Client: The target's only histidine sits in a loop at the binding site, between a strand and a helix. The protein is a response regulatory domain-containing protein from a Dehalococcoidia bacterium.

Target: MQEQRRVLVVGRDTDDMDTVTSTLEGSGYSVTGTLHDDIAIDLAASSEFDAILMADMTQKERTELRGEVLRKQPKIKVVQAEGPESVLTLLKQALR

Starting nanobody: EVQLVESGGGLVQAGGSLRLSCVASGIIRSFHFHAWYRQPPGNERDWVATIQRTGTLYADSVKGRFTVSRDNAKNTLYLQMNSLEPEDTATYYCWDDQNNIWGQGTLVTVSS

Co-folded model of the target and the binder:
């Protein structure tokens, strides 16, 4: 079986999370989503992901989470999106 | 307000099995991110397993031994634990990401 790319999605808004995860799952990604940075860090410390996608976050929040996650998984691709409309395009570019 | 109640914990010999349940009293949303965590005596809470709409994810220490599942008709999350080891001794917690809530925990003790 062909191995799916694994994406960790971190956000703040429940409806955006549902939209983002559904969009990515529909494109064949294995998606784990959380609304909480401490959970995202726990997951990054315990399991490998090809990318982390950060949505609905301030620049300060993104910078802090990026630092924590890269310390756990230095090779993870970091994708920052303003909303669900651009997430697939940005993710495909990052994982090229 | 969502509440989570874990059950099924107890004393079991090494090599044995237990099935934990987590019953949710509120609405479970379609994106359904839920997790099991455990807290060994005197230690920090550790992630065990996650269930989401299209799949599951496991900590390396439990892969092949534990299985998480969900019965949406009963608003219940399950953790099947097989081939238990003394290192699995902990209070097990159910986590609801959307509502930011933990259950009260159920104690699992694995004797050698």

Consultant: Structures and outcomes here are all predictions, with nothing measured at the bench. Numbering is sequential along each chain, and every substitution is in the nanobody. The best design so far serves as the template.

Client: What does Asn100Arg do in CDR3?

Consultant: Asn100 rests against that histidine, target His36. The candidate scores level with the template. Arginine keeps the contact and adds a salt bridge to target Asp38, without evident benefit.

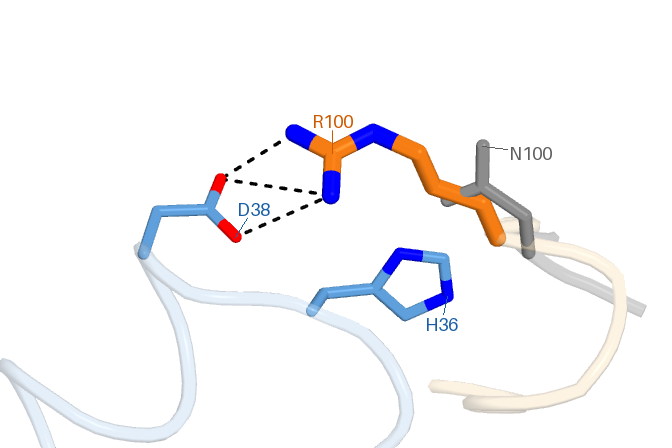
Asn100Arg beside target His36 and Asp38, with the old side chain gray, the new orange and target residues blue. Throughout, dashed lines are the polar contacts of just the one model drawn; the text follows the consensus of the predictions, so the two can differ.

Client: And Gln52Asn in CDR2, with Asn100Tyr?

Consultant: Gln52 hydrogen-bonds to target Thr32's backbone, and Asn100 touches His36. The score hardly moves. Asn52 bonds to target Glu25 and Tyr100 to Asp38, but the pose shifts and other contacts go, perhaps cancelling the gains.

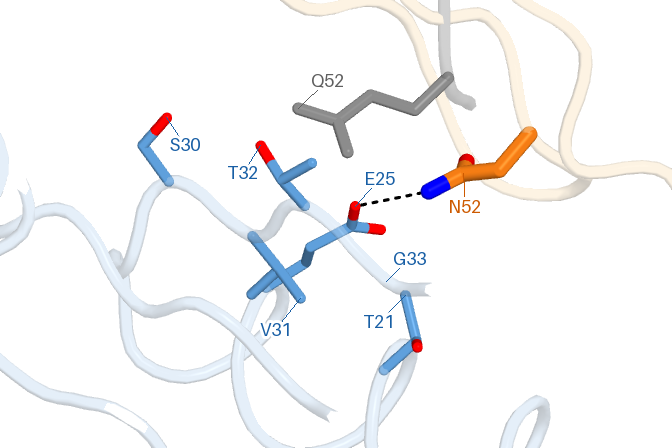
Gln52Asn near target Glu25 and Thr32.

Client: What about Arg53Ser with Leu57Trp?

Consultant: In CDR2, Arg53 bonds to target Ser22 and pairs with Glu25, while Leu57 lies against target Ser47 and Phe49. This scores far below the template, with no reliable pose. Lost charge or added bulk could be responsible.

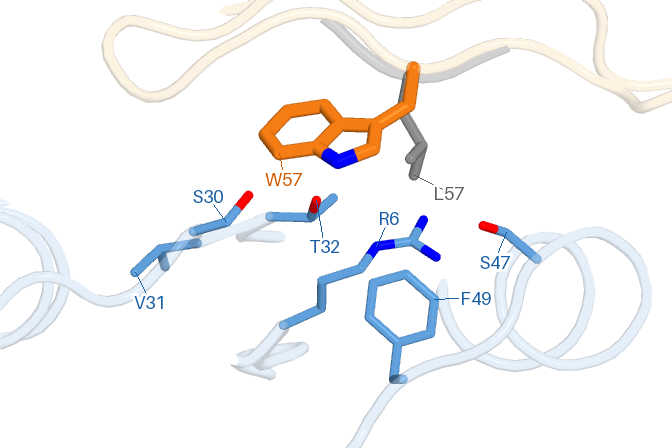
Leu57Trp laid onto the earlier pose, near target Ser47 and Phe49.

Client: Phe33Asn, in CDR1?

Consultant: Phe33 covers target Thr32, Gly33, Ile39 and Leu43. The candidate falls far below the template. No convincing complex emerges, probably because a small polar amide suits this greasy patch poorly.

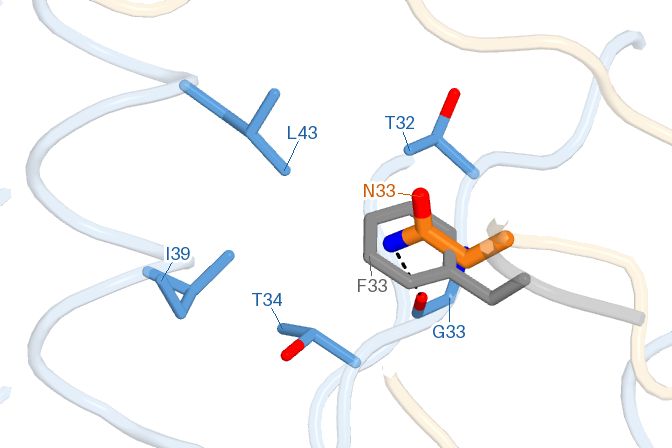
Phe33Asn by target Thr32, Gly33, Ile39 and Leu43.

Client: How about Ser30Asn with Thr50Trp?

Consultant: Ser30 in CDR1 has no steady partner, and Thr50 in CDR2 grazes target Thr32 and Leu43. They score about even with the template. Trp50 covers both residues and Ile39, but framework Tyr37 loses its bond to target Asp42, a possible trade-off.

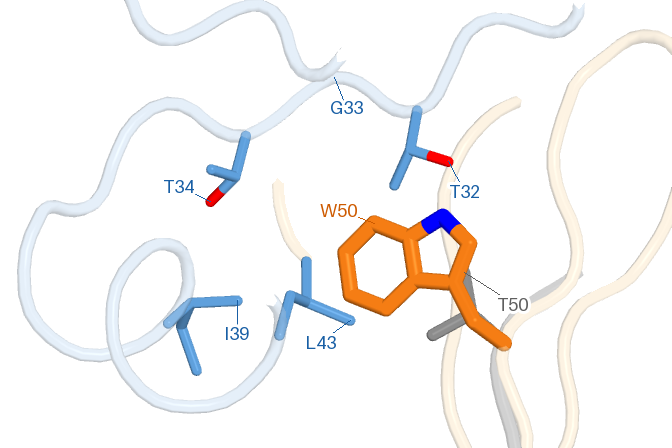
Thr50Trp near target Thr32, Ile39 and Leu43.

Client: Arg29Ser with Phe33Leu?

Consultant: Arg29 in CDR1 makes no lasting contact, and Phe33 spans the greasy patch. This candidate scores above the template and replaces it. Ser29 stays free and Leu33 keeps only target Ile39, but the nanobody's His32 now bonds to target Asp18, and its Thr54 to target Val31's backbone. The loops may settle better, though neither substitution can be credited alone.

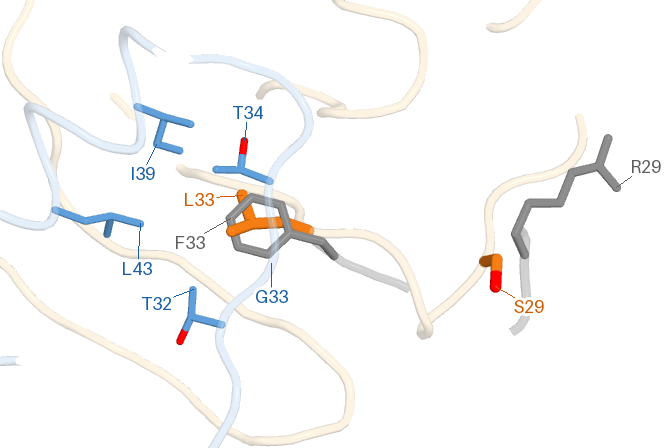
Arg29Ser and Phe33Leu, with target Ile39 and Leu43.

Client: What happens with His32Leu and Leu33Pro?

Consultant: His32 holds target Asp18, and Leu33 touches Ile39. The score drops far below the template's, and the pose is uncertain. Leucine cannot make that hydrogen bond, and proline may distort CDR1.

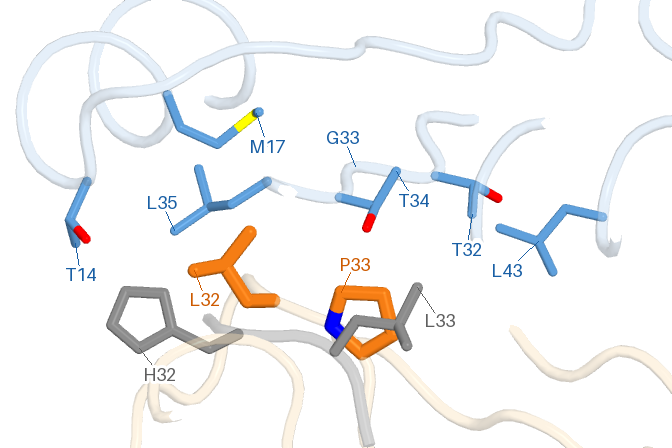
His32Leu and Leu33Pro near target Thr32, Gly33 and Thr34.

Client: Thr54Val with Leu57Ile?

Consultant: Thr54 in CDR2 touches target Glu25 and bonds to Val31's backbone, while Leu57 meets target Leu43 and Ser47. The pair scores far below the template, without a dependable pose. The missing hydroxyl or isoleucine's branching might matter.

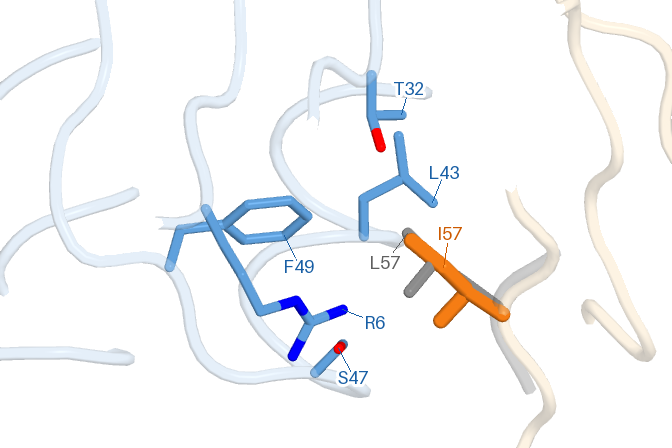
Leu57Ile near target Leu43, Ser47 and Phe49.

Client: Phe31Lys in CDR1, with Gly55Asn in CDR2?

Consultant: Phe31 just brushes target Asp18, and Gly55 has no regular contact. Together they score far above the template, and both carry forward. Lys31 forms a salt bridge with Asp18, while Asn55 bonds to target Ser30, Thr32 and Val31's backbone. Matching an acid and a polar strand plausibly explains the gain, though their shares are unknown.

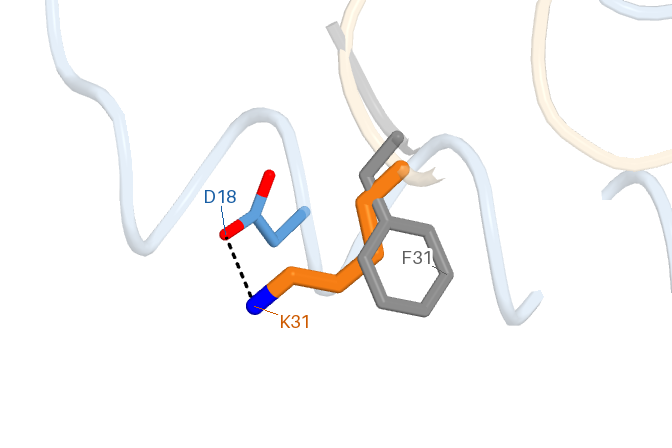
Phe31Lys beside target Asp18.

Client: Leu57Gln with Trp95Phe?

Consultant: Leu57 now lies against target Thr32 and Phe49, and Trp95 in CDR3 against His36 and Ile39. This scores below the template. Gln57 bonds to target Arg6 and Ser47 but gives up its packing, and Phe95 keeps both partners with a smaller ring. Reduced nonpolar coverage may be the cost.

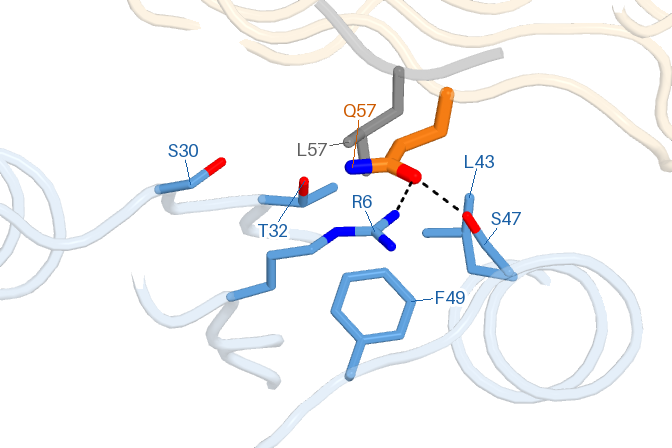
Leu57Gln near target Arg6, Ser47 and Phe49.

Client: Gln52Pro by itself?

Consultant: Gln52 currently bonds to target Gly33's backbone. Proline scores far below the template. It cannot donate that bond and only skims the strand. Lys31 also loses target Asp18, suggesting the disturbance spreads to CDR1.

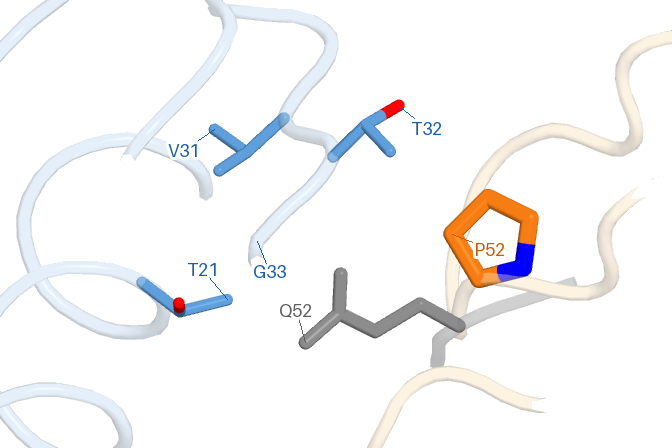
Gln52Pro by target Val31, Thr32 and Gly33.

Client: Arg53Lys with Asp97Tyr?

Consultant: Arg53 reaches target Asp18, Thr21, Ser22 and Glu25. Asp97 in CDR3 bonds to target Thr34, Leu35's backbone and, through its own backbone, His36. The result is far below the template, with no trustworthy placement. Lysine keeps the charge but offers fewer bonding options, and tyrosine may be too large for that loop.

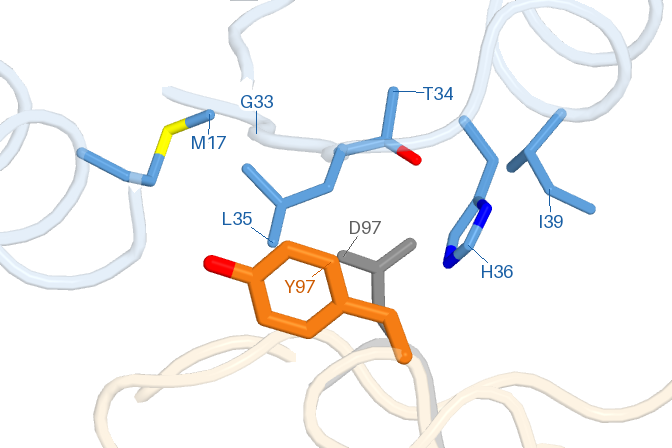
Asp97Tyr near target Thr34, Leu35 and His36.

Client: And Leu57His alone?

Consultant: Leu57 contacts target Thr32 and Phe49. Histidine scores above the template and is kept. It bonds to target Thr32 and Ser47 while packing against Leu43, Ser47 and Phe49, and the nanobody's Trp47 and Thr50 gain target Ile39. A compact polar ring seems to suit this mixed surface.

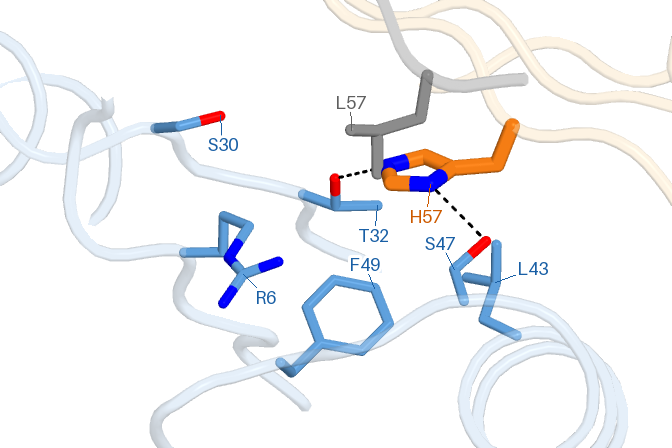
Leu57His among target Thr32, Leu43, Ser47 and Phe49.

Client: Gln52His with Gln98Pro?

Consultant: Gln52 touches target Thr32 and bonds to Gly33, while Gln98 in CDR3 rests on target Thr14. The candidate comes in below the template. His52 preserves both contacts, but Pro98 scarcely reaches Thr14. That loss or a stiffer loop could explain it.

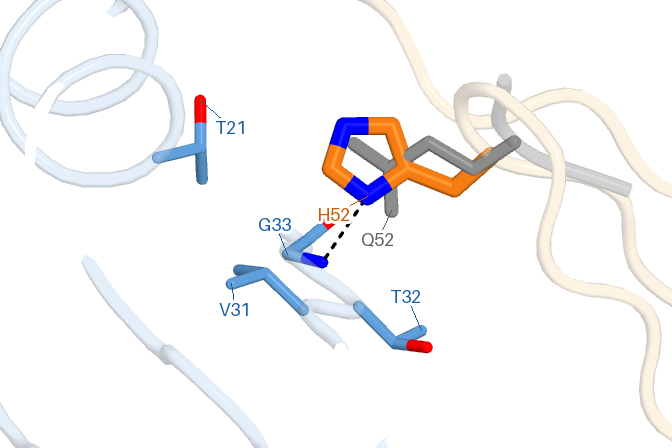
Gln52His near target Thr21, Thr32 and Gly33.

Client: Thr50Phe with Asn55Leu?

Consultant: Thr50 touches target Ile39, and Asn55 bonds to Ser30 and Val31. These score far below the template. Phe50 adds target Leu43, but framework Trp47 loses both Ile39 and Leu43, and Leu55 meets the strand without hydrogen bonds. Since tryptophan was tolerated at 50 earlier, I suspect Leu55 more.

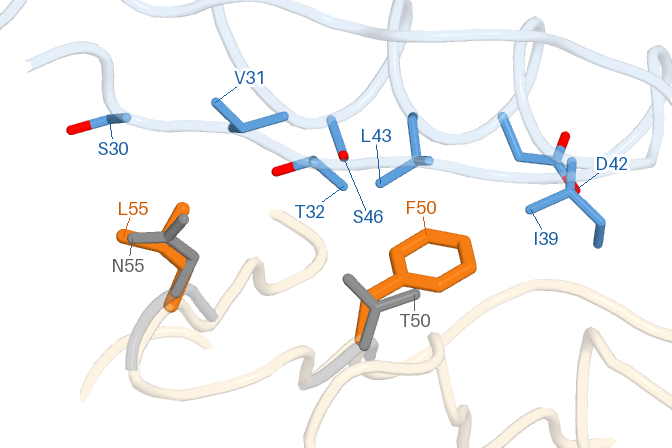
Thr50Phe and Asn55Leu, with target Ser30, Val31, Ile39 and Leu43.

Client: Arg53Tyr with Asp97Gly?

Consultant: Arg53 pairs with target Glu25, and Asp97 grips the loop from Thr34 to His36. The score lands far below the template's, and no pose is credible. Removing a salt bridge and side-chain hydrogen bonds together is the likely cause.

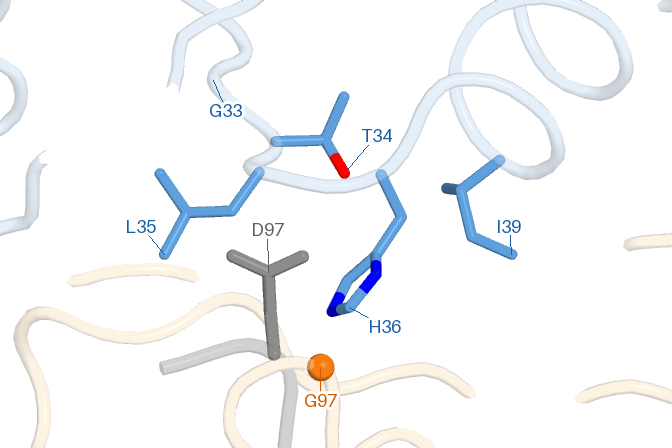
Asp97Gly by target Thr34, Leu35 and His36.

Client: Lys31Leu with Leu33Ile?

Consultant: Lys31 pairs with target Asp18, and Leu33 only lightly touches the greasy patch. This one scores below the template. Ile33 settles against target Gly33 and Thr34, but Leu31 finds no steady partner, which points to the lost salt bridge.

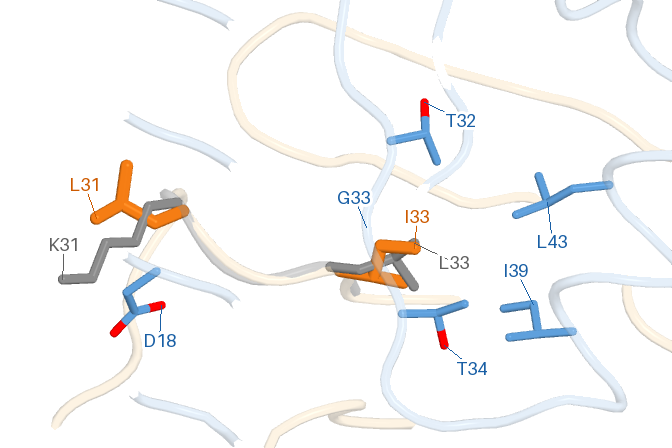
Lys31Leu and Leu33Ile near target Asp18, Gly33 and Thr34.

Client: His57Trp with Tyr58Gln?

Consultant: His57 bonds to target Thr32 and Ser47, and neighboring Tyr58 grazes Ser46 and Ser47. The pair falls far below the template. Gln58 remains marginal, while Trp57 lies against target Val31 and Thr32 without histidine's bonds. Its ring may be too big here.

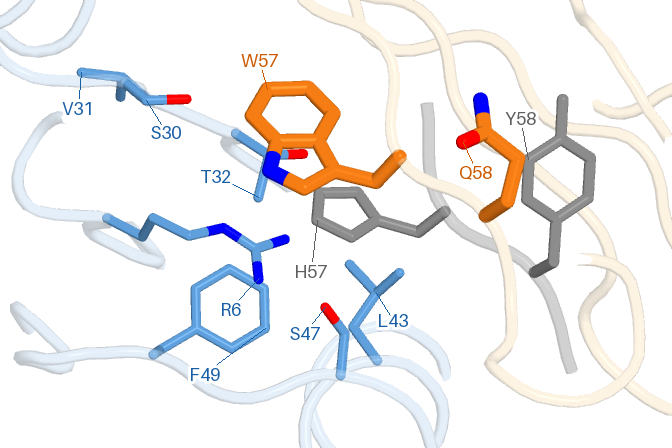
His57Trp and Tyr58Gln near target Val31, Thr32 and Ser47.

Client: Thr50Val with Asn100Thr?

Consultant: Thr50 touches target Ile39, and Asn100 touches His36. Again the score is far below the template's. Thr100 adds a bond to His36, but Val50 and Trp47 both lose Ile39, and framework Asp60 and Lys63 leave target Ser46. The helix contact seems to loosen, though why such modest changes do this is unclear.

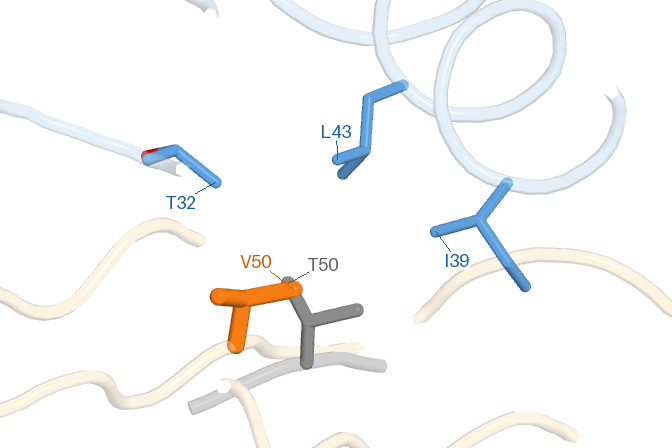
Thr50Val near target Thr32, Ile39 and Leu43.

Client: Which design is best overall?

Consultant: The one carrying Arg29Ser, Phe31Lys, Phe33Leu, Gly55Asn and Leu57His. It scores far above the start, with a confidently predicted interface.

Final nanobody: EVQLVESGGGLVQAGGSLRLSCVASGIISSKHLHAWYRQPPGNERDWVATIQRTNTHYADSVKGRFTVSRDNAKNTLYLQMNSLEPEDTATYYCWDDQNNIWGQGTLVTVSS

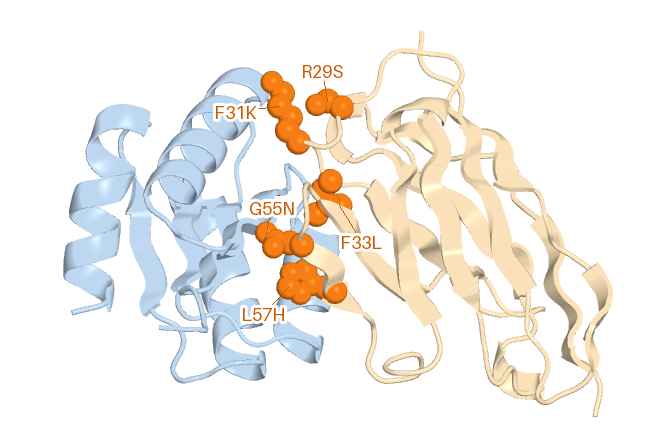
The final complex, with the target pale blue, the nanobody pale orange and changed side chains as orange spheres.

Client: So what does this target want?

Consultant: The predictions favor positive or hydrogen-bonding side chains facing its acidic helix: Lys31 and His32 for target Asp18, and Arg53 for target Glu25. Its strand from Ser30 to Gly33 suits polar partners such as Gln52 and Asn55, and its histidine loop suits Asp97. Target Ile39 and Leu43 take nonpolar cover from Tyr37, Trp47 and Trp95, with position 33 staying hydrophobic. At 57, histidine's mix of bonding and packing does best.

They disfavor asparagine at 33 and proline at 52. Tryptophan at 57, proline at 33 or 98, and replacing Arg53 or Asp97 also look risky, though each appears only in paired substitutions. Extra contacts from position 100 bring no visible gain in predicted binding.